# Reading a Minibinder's Interface with Thioredoxin

The surface this binder covers, on a thioredoxin from Bacillales, is made of two helices and the loops and strand beside them. Hydrophobic side chains lie in the middle, with charged and polar groups around the rim.

Target sequence: MSILHADRQDIIKEIQMSNLVLIDCWAPWCPPCRMIGAVLEEVHQEFGLKIVKVNADENEDFISLFQVLGLPTLLLFQDGELVKRITGFQPKALLIESLKEWIN

Starting minibinder, 66 residues: GFSGLTEDQLQEKLMKTMVKVQRDMAAAPGSAAAKRHAAIARELIANLKDPMAKRFFQRTLKKVLQ

In silico complex, binder last:
Amino acid sequence: MSILHADRQDIIKEIQMSNLVLIDCWAPWCPPCRMIGAVLEEVHQEFGLKIVKVNADENEDFISLFQVLGLPTLLLFQDGELVKRITGFQPKALLIESLKEWIN
Amino acid sequence: GFSGLTEDQLQEKLMKTMVKVQRDMAAAPGSAAAKRHAAIARELIANLKDPMAKRFFQRTLKKVLQ
């Protein structure tokens, strides 16, 4: 389905409702966040991976709670559990390799 | 009690309380502040009606107390 832009309650619901969801923590002042957004669109299309985009400026409690100290940060949740954290831009091939345990 | 708060208000207050627990644990594990805020978080969780949200916050609280 499409990539979602979510508020706090939508983020929690998506994490709990999904077998697998990638949370993309970004901000408008973050140029590498735009670069990884394009990569994430390709990964979503290729693997059907559910992606929820979280604006760090609008979700400070979530950002703090999950200790997101740099942007972009990707948080992979499997069945409500955080299983992978990736900080910084990654080209598509490296991102897929990092996620391969969960996306086949 | 937290009667009169909506589910959304409970979750918002709970998120803020979780951040306080996390901060307290980083500064002084086992402190009175950490215990007080953890107790508040447990009470807030007990007032949640959405079982998916309740499970999420229970799991999160366990992790921040580690």
């Amino acid at each position: 389905m499409s990539i979602l832009h979510a508020d706090r309650q939508d983020i929690i619901k998506e994490i709990q409702m999904s077998n697998l969801v990638l949370i993309d923590c970004w901000a408008p002042w973050c140029p590498p966040c735009r670069m990884i957004g394009a990569v994430l669109e390709e990964v979503h299309q290729e693997f059907g991976l559910k992606i929820v985009k979280v604006n760090a400026d609008e979700n400070e409690d979530f950002i703090s709670l999950f200790q997101v100290l740099g942007l972009p940060t990707l948080l992979l949740f499997q069945d409500g559990e955080l299983v992978k954290r990736i900080t910084g831009f990654q080209p598509k091939a490296l991102l897929i390799e990092s996620l391969k345990e969960w996306i086949n | 009690g937290f009667s009169g708060l909506t589910e959304d208000q409970l979750q918002e207050k709970l998120m803020k309380t979780m951040v306080k627990v996390q901060r307290d644990m980083a500064a002084a594990p086992g402190s009175a502040a950490a215990k007080r805020h953890a107790a508040i978080a447990r009470e807030l969780i007990a007032n949640l009606k959405d079982p998916m949200a309740k499970r999420f916050f229970q799991r999160t609280l366990k992790k921040v107390l580690q």

The binder lays its first and third helices over the target's Ile12 and Leu65. All structures and outcomes here come from prediction, not from measurement. Each trial makes replacements in the binder and is compared with the parent sequence, meaning the best design so far.

## The hydrophobic middle and its rim

Binder Val19 rests on the target's Asp61 and Ser64, while binder Phe56 nestles among the target's Ile12, Ile15, Gln16 and Phe66. Are Val19→Lys and Phe56→Tyr a gain-of-affinity pair? No, they reduce predicted affinity. The variant cannot be placed reliably, but a plausible cost is burying a new charge or hydroxyl away from water.

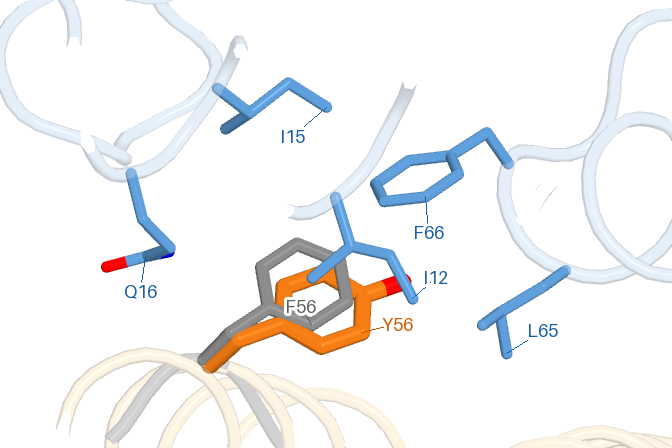
Phe56→Tyr, laid onto the parent's pose, beside target Ile12, Ile15, Gln16 and Phe66, with the old side chain gray, the new one orange and target residues blue. These views use one predicted model apiece and draw its polar contacts as dashes; the text counts only contacts that most of the models share.

Binder Met18 and Gln22 both lean on target Leu65, and the glutamine also hydrogen-bonds to its backbone. Any binding benefit from Met18→Tyr with Gln22→Val? None, the pair is a predicted liability. The new geometry is uncertain, though valine's side chain cannot supply that hydrogen bond.

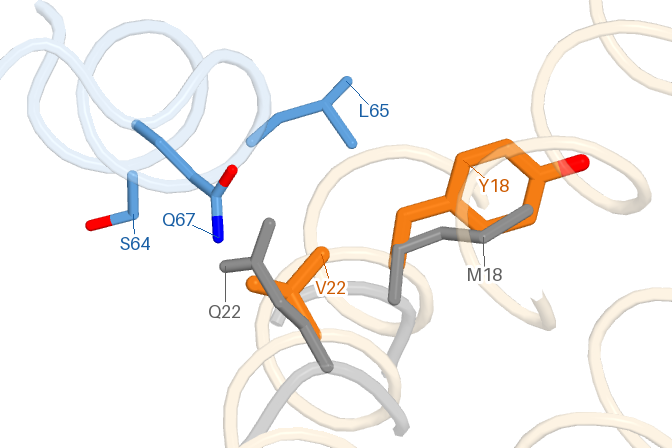
Met18→Tyr and Gln22→Val beside target Ser64, Leu65 and Gln67.

Binder Gln11 only grazes the target's Gln9 and Ile12, whereas Phe56 fills its largely hydrophobic niche. Would you say Gln11→Met with Phe56→Ile pushes predicted affinity up or down? Down. No dependable arrangement emerges, and we can only suspect that branched isoleucine covers the niche less well than a flat ring.

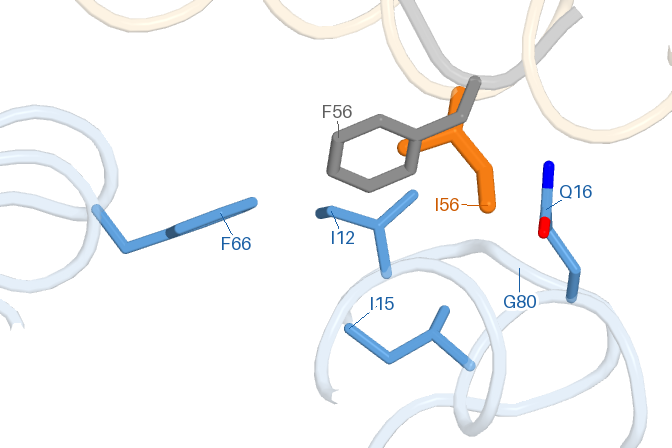
Phe56→Ile among target Ile12, Ile15, Gln16, Phe66 and Gly80.

Binder Asp8 and Glu12 form salt bridges with target Arg8, and Asp8 also hydrogen-bonds to target Gln9. Is Asp8→Glu with Glu12→Ala expected to increase affinity? No, essentially no change is expected. The longer acid might cover for the missing one, but the pose is too uncertain to tell.

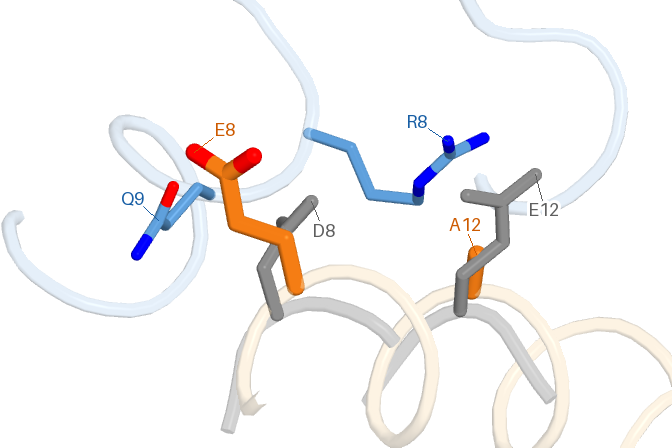
Asp8→Glu and Glu12→Ala near target Arg8 and Gln9.

Return to binder Phe56, against the target's Ile12 and Ile15, and add binder Lys63, which just reaches target Glu81. Does Phe56→Tyr with Lys63→Met bring a gain of affinity? No, modelled affinity falls, and the placement is unresolved. Tyrosine has now lost with different partners, which casts suspicion on its hydroxyl without isolating it.

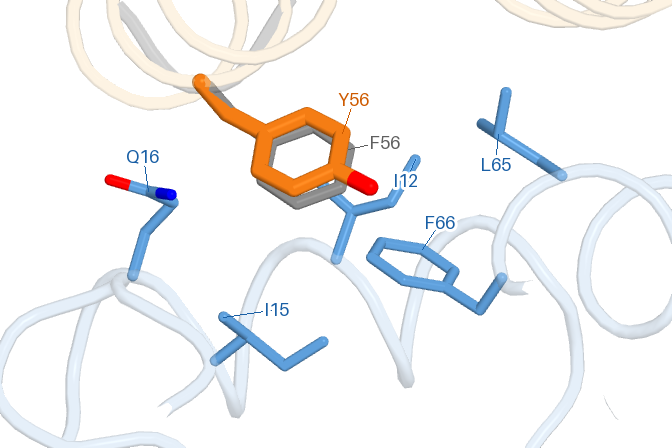
Phe56→Tyr, overlaid on the parent's pose, with target Ile12, Ile15, Gln16 and Phe66.

Target Asp61 pairs with the charge of binder Lys16 and touches binder Val19. Is there any benefit in Lys16→Asn with Val19→Asn? None, the prediction is weaker binding. There is no trustworthy structure to inspect, but giving up both a salt bridge and a nonpolar contact is a likely cost.

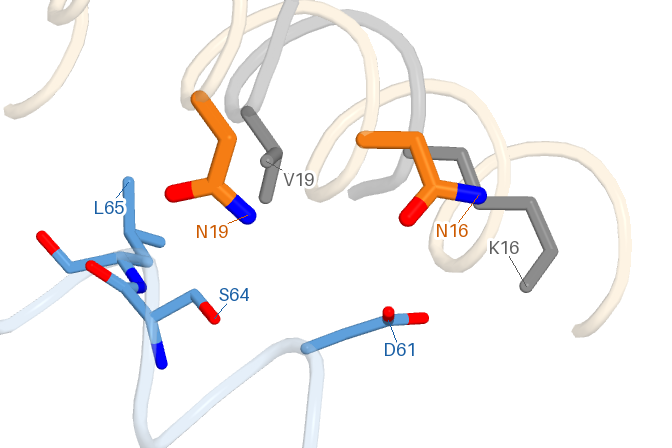
Lys16→Asn and Val19→Asn near target Asp61, Ser64 and Leu65.

Binder Met18 covers target Leu65, and binder Phe56 covers the niche around target Ile15. Which way do you think Met18→Leu with Phe56→Ser moves computed affinity? Down. The binder finds no convincing position, perhaps because small, polar serine leaves the niche mostly empty.

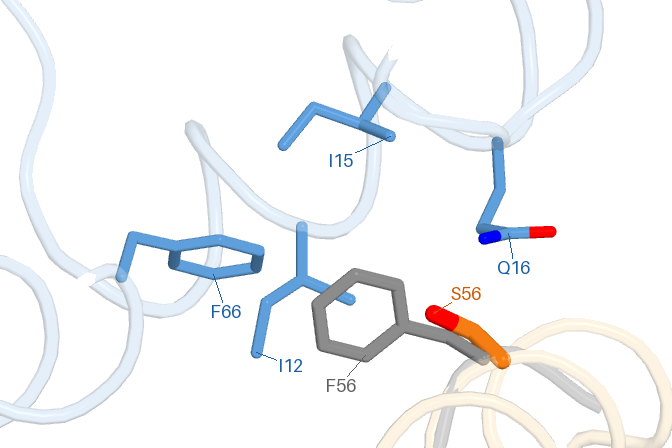
Phe56→Ser, laid onto the parent's pose, among target Ile12, Ile15, Gln16 and Phe66.

Binder Glu12 pairs with target Arg8, while binder Arg55 brushes target Gln16. Should we expect higher affinity from Glu12→Asp with Arg55→Asn? No, we should expect about the same. Asp12 keeps the salt bridge, though it lies near the like charge of target Asp61, and Asn55 makes no lasting contact. Preserving the charge pair may be enough.

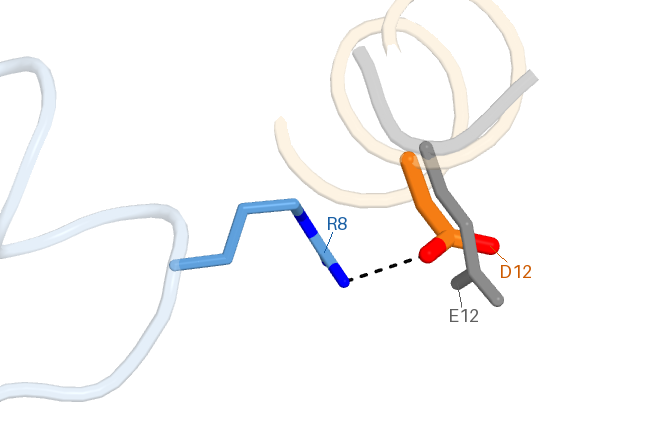
Glu12→Asp beside target Arg8.

Binder Met18 and Val19 lie along the target helix bearing Asp61, Ser64 and Leu65. Are Met18→Val and Val19→Tyr gain-of-affinity replacements? No, together they lower predicted affinity. The contacts cannot be read with confidence, but shortening one side chain while enlarging its neighbour could spoil the fit between helices.

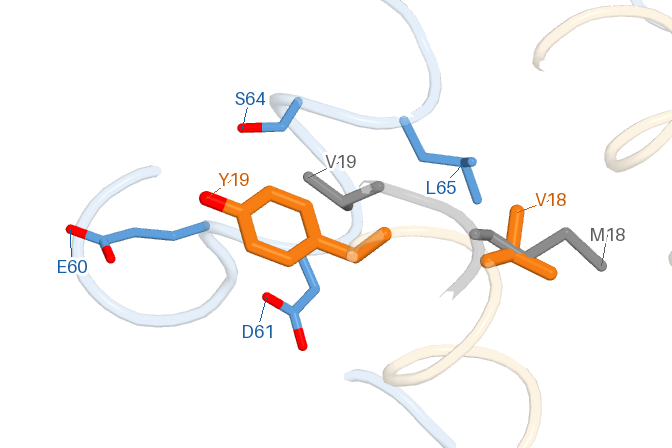
Met18→Val and Val19→Tyr facing target Glu60, Asp61, Ser64 and Leu65.

Binder Met15 reaches among the target's Arg8, Asp61, Phe62 and Leu65, and binder Phe57 sits on target Ile12. Does binding benefit from Met15→Gly with Phe57→Leu? No, it is predicted to suffer, and no clear pose remains. Glycine removes a well-embedded side chain and tends to loosen helices, so either effect may contribute.

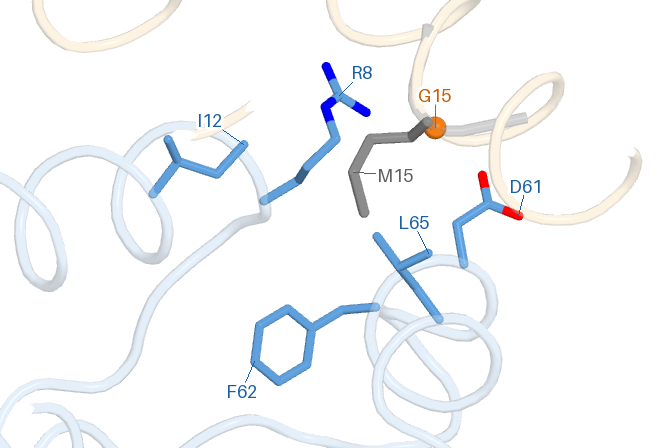
Met15→Gly, overlaid on the parent's pose, with target Arg8, Ile12, Asp61, Phe62 and Leu65.

Recall that binder Lys16 bridges to target Asp61, and binder Gln22 bonds to the backbone of target Leu65. In your opinion, does Lys16→Arg with Gln22→Leu raise or lower modelled affinity? It lowers it. The binding geometry is doubtful, but since arginine keeps the charge, leucine's inability to make that hydrogen bond is a reasonable suspect.

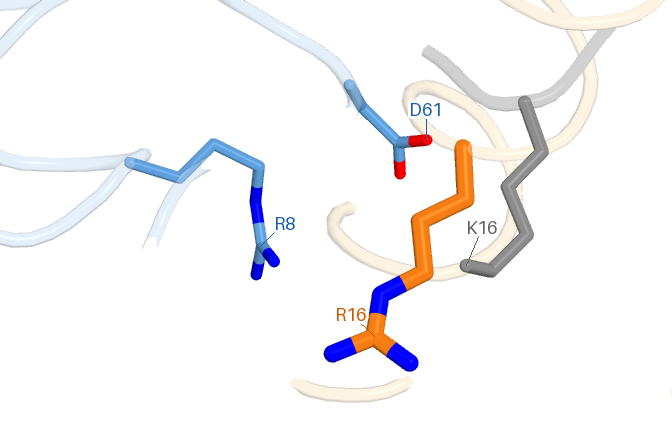
Lys16→Arg, laid onto the parent's pose, near target Arg8 and Asp61.

## Around the target's Ile12, Gln16 and Asp61

Target Ile12 is touched lightly by binder Gln11 and more fully by binder Phe57. Is Gln11→Asn with Phe57→Trp expected to increase affinity? Yes, a large increase is expected, and this variant becomes the parent sequence.

Asn11 hydrogen-bonds to target Gln16, and Trp57 stays on target Ile12. Binder Asp8 gains a salt bridge to target Lys13 and binder Phe56 reaches target Gly80, while some contacts lapse, including the bridge from binder Arg59 to target Glu81. The broader ring and the new bond may reseat the binder, but neither replacement can claim the credit alone.

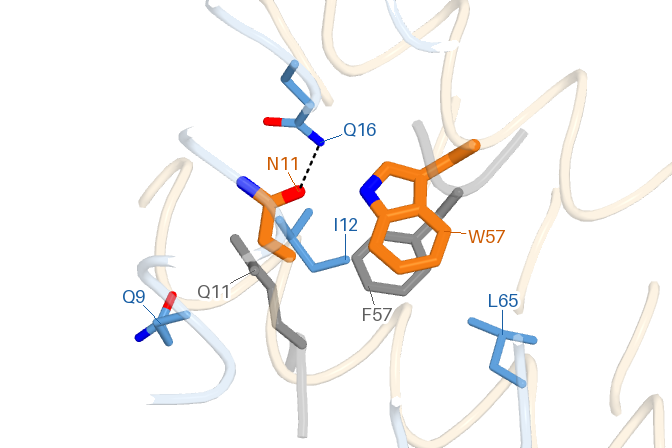
Gln11→Asn and Phe57→Trp with target Gln9, Ile12, Gln16 and Leu65.

Binder Val19 now rests on target Asp61, and binder Met52 skims target Gln16. Is Val19→Ala with Met52→Ile a gain-of-affinity change? No, predicted affinity is about unchanged, so neither is kept. Ala19 still meets target Asp61, and Ile52 settles against target Gln16. Binder Arg59 recovers its salt bridge, but binder Gln22 loses hydrogen bonding to target Ser64, so gains and losses may cancel.

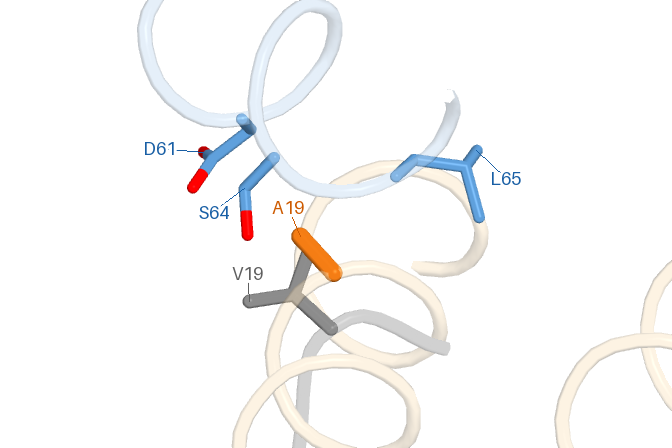
Val19→Ala beside target Asp61, Ser64 and Leu65.

Binder Asn11 bonds to target Gln16, and binder Met15 contacts the target's Ile12, Asp61, Phe62 and Leu65. Any binding benefit from Asn11→Gln with Met15→Leu? Yes, a predicted benefit, and both enter the parent sequence. The restored glutamine keeps the hydrogen bond, so that contact does not require asparagine. Leu15 lies against the target's Arg8, Asp61 and Leu65. The contacts do not clearly explain the gain, though leucine has less flexibility to lose on binding.

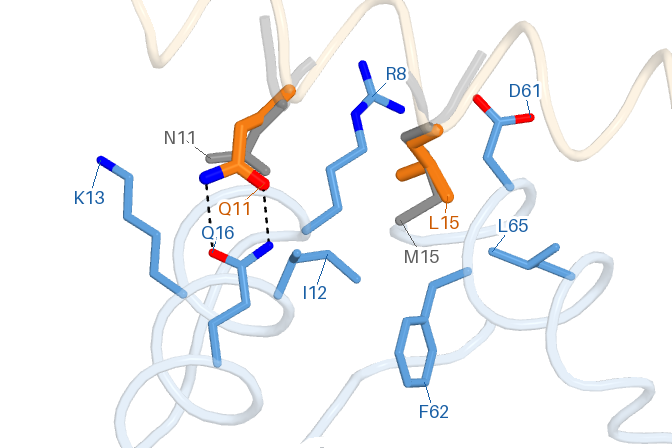
Asn11→Gln and Met15→Leu with target Arg8, Ile12, Gln16, Asp61, Phe62 and Leu65.

## The target's Leu65 and the adjoining loop

Target Leu65 supports binder Met18 and is just within reach of binder Val64. Would you expect Met18→Tyr with Val64→Thr to push affinity up or down? Far down, by prediction. Tyr18 still meets that leucine, but Thr64 has no stable partner and binder Thr60 loses its hold on it. The rigid ring may crowd this patch, or the more polar threonine may suit it poorly.

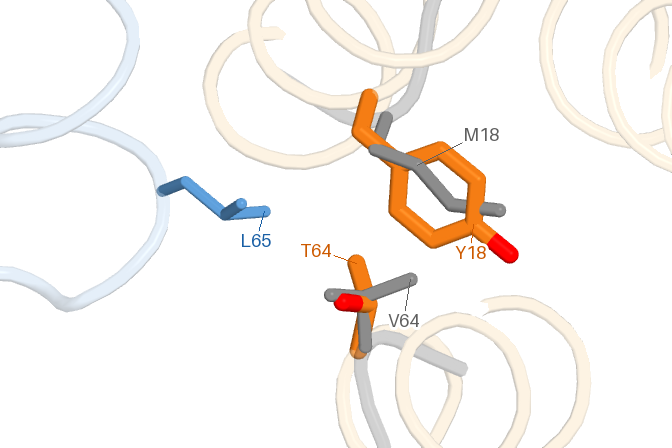
Met18→Tyr and Val64→Thr around target Leu65.

Binder Val19 touches the target's Asp61 and Leu65, while binder Ala26 has no regular contact. Is Val19→Ala with Ala26→Asn expected to increase affinity? Yes, an increase is expected, and both are carried forward. Ala19 stays against target Asp61, and Asn26 hydrogen-bonds to target Gln67, which binder Gln22 now touches too. Since Val19→Ala was earlier part of a neutral pair, the new bond is an appealing explanation, although the parent sequence differed then.

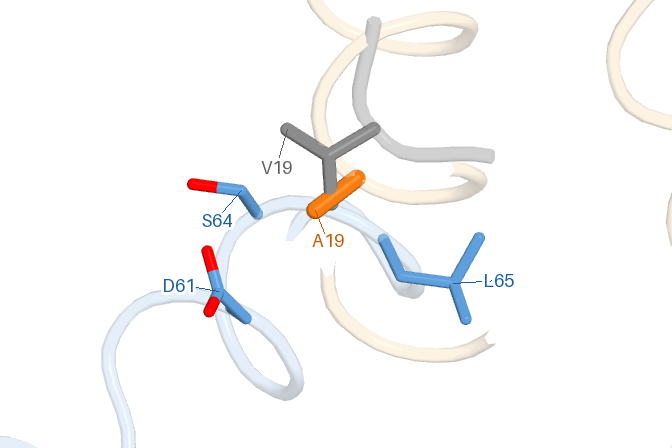
Val19→Ala facing target Asp61, Ser64 and Leu65.

## The binder's third helix and its neighbours

Binder Phe56 sits among the target's Ile12, Ile15, Gln16 and Gly80. Binder Arg59 bonds to the backbone of target Asp79 and pairs with target Glu81. Do Phe56→Leu and Arg59→His give a gain of affinity? No, they sharply reduce computed affinity. Without a credible pose we can only infer that leucine underfills the niche, or that shorter, mostly neutral histidine cannot stand in for arginine.

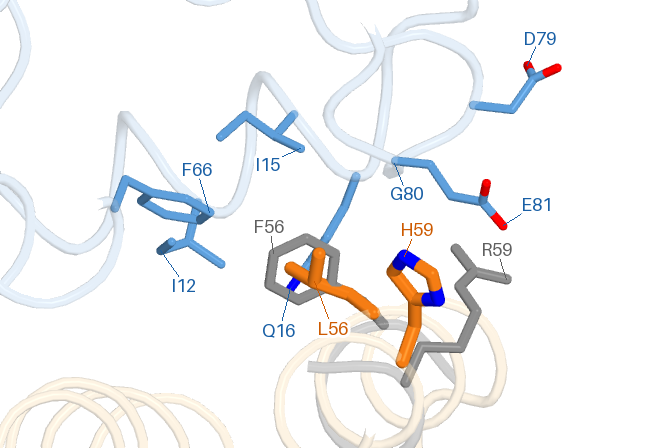
Phe56→Leu and Arg59→His with target Ile12, Ile15, Gln16, Asp79, Gly80 and Glu81.

Binder Asn26 bonds to target Gln67, and binder Val64 lies at the fringe of target Leu65. Any benefit from Asn26→Asp with Val64→Phe? None, this is a severe predicted liability. Asp26 scarcely reaches its partner, and Phe64 presses onto target Leu65 as binder Met18 leaves it. A salt bridge from binder Arg23 to target Asp61 also disappears. Aspartate lacks the amide's hydrogen-bond donor, and the ring may displace useful packing.

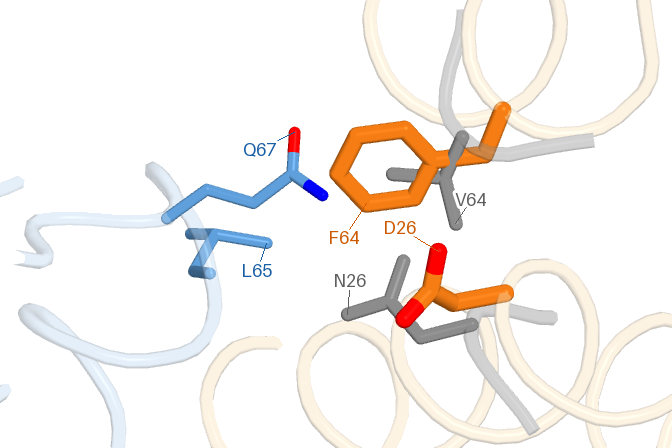
Asn26→Asp and Val64→Phe near target Leu65 and Gln67.

Binder Gln11 bonds to target Gln16, and binder Trp57 spans the target's Ile12 and Leu65. Where do you think Gln11→Ser with Trp57→Glu sends predicted affinity? Steeply down. Both new side chains make only glancing contact, and binder Lys16 ends up near the like charge of target Arg8. Losing a hydrogen bond while setting an acid against hydrophobic surface probably explains the drop.

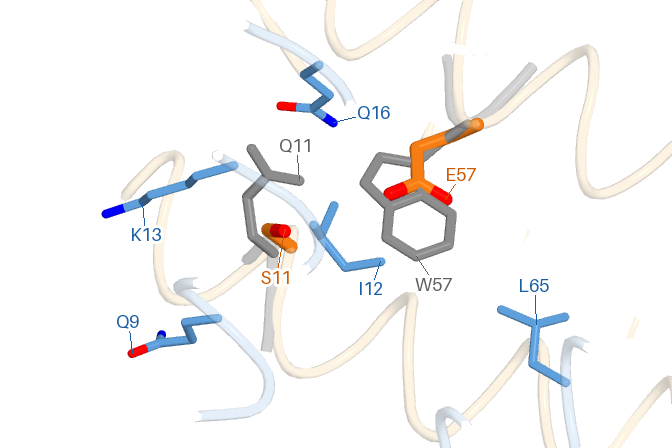
Gln11→Ser and Trp57→Glu with target Gln9, Ile12, Lys13, Gln16 and Leu65.

## The whole interface

The best design overall carries Met15→Leu, Val19→Ala, Ala26→Asn and Phe57→Trp. It is predicted to bind far better than the start, and its interface is modelled with confidence.

Its sequence: GFSGLTEDQLQEKLLKTMAKVQRDMNAAPGSAAAKRHAAIARELIANLKDPMAKRFWQRTLKKVLQ

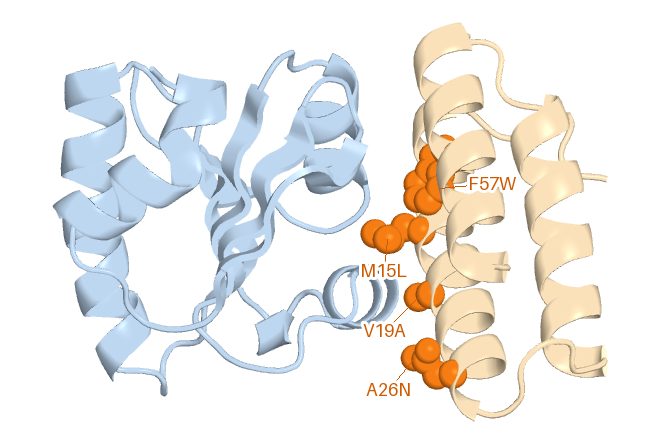
The final complex, with the target pale blue, the binder pale orange and side chains that differ from the start as orange spheres.

So what does this target want? Because replacements came in pairs, each preference is an inference. In the middle, the predictions favor aromatic rings from the binder's third helix: Phe56 in the niche by target Ile15, and Trp57 across the target's Ile12 and Leu65. Binder Leu15, Met18 and Thr60 complete the packing, with something small, alanine or valine, at position 19.

Around the rim, they favor amides at binder positions 11, 22 and 26, facing the target's Gln16, Leu65 and Gln67. They also favor complementary charges: binder Asp8 with target Lys13, binder Arg23 with target Asp61, and binder Arg59 and Lys63 with target Glu81. Binder positions 12, 52 and 55 seem more forgiving.

The predictions argue against tyrosine or smaller side chains at binder position 56, an acid at 57 or 26, glycine at 15, and large or polar residues at 19. Every pair that replaces binder Met18, Gln22 or Val64 also fares worse, so those neighbours of the target's Leu65 appear best left as they are.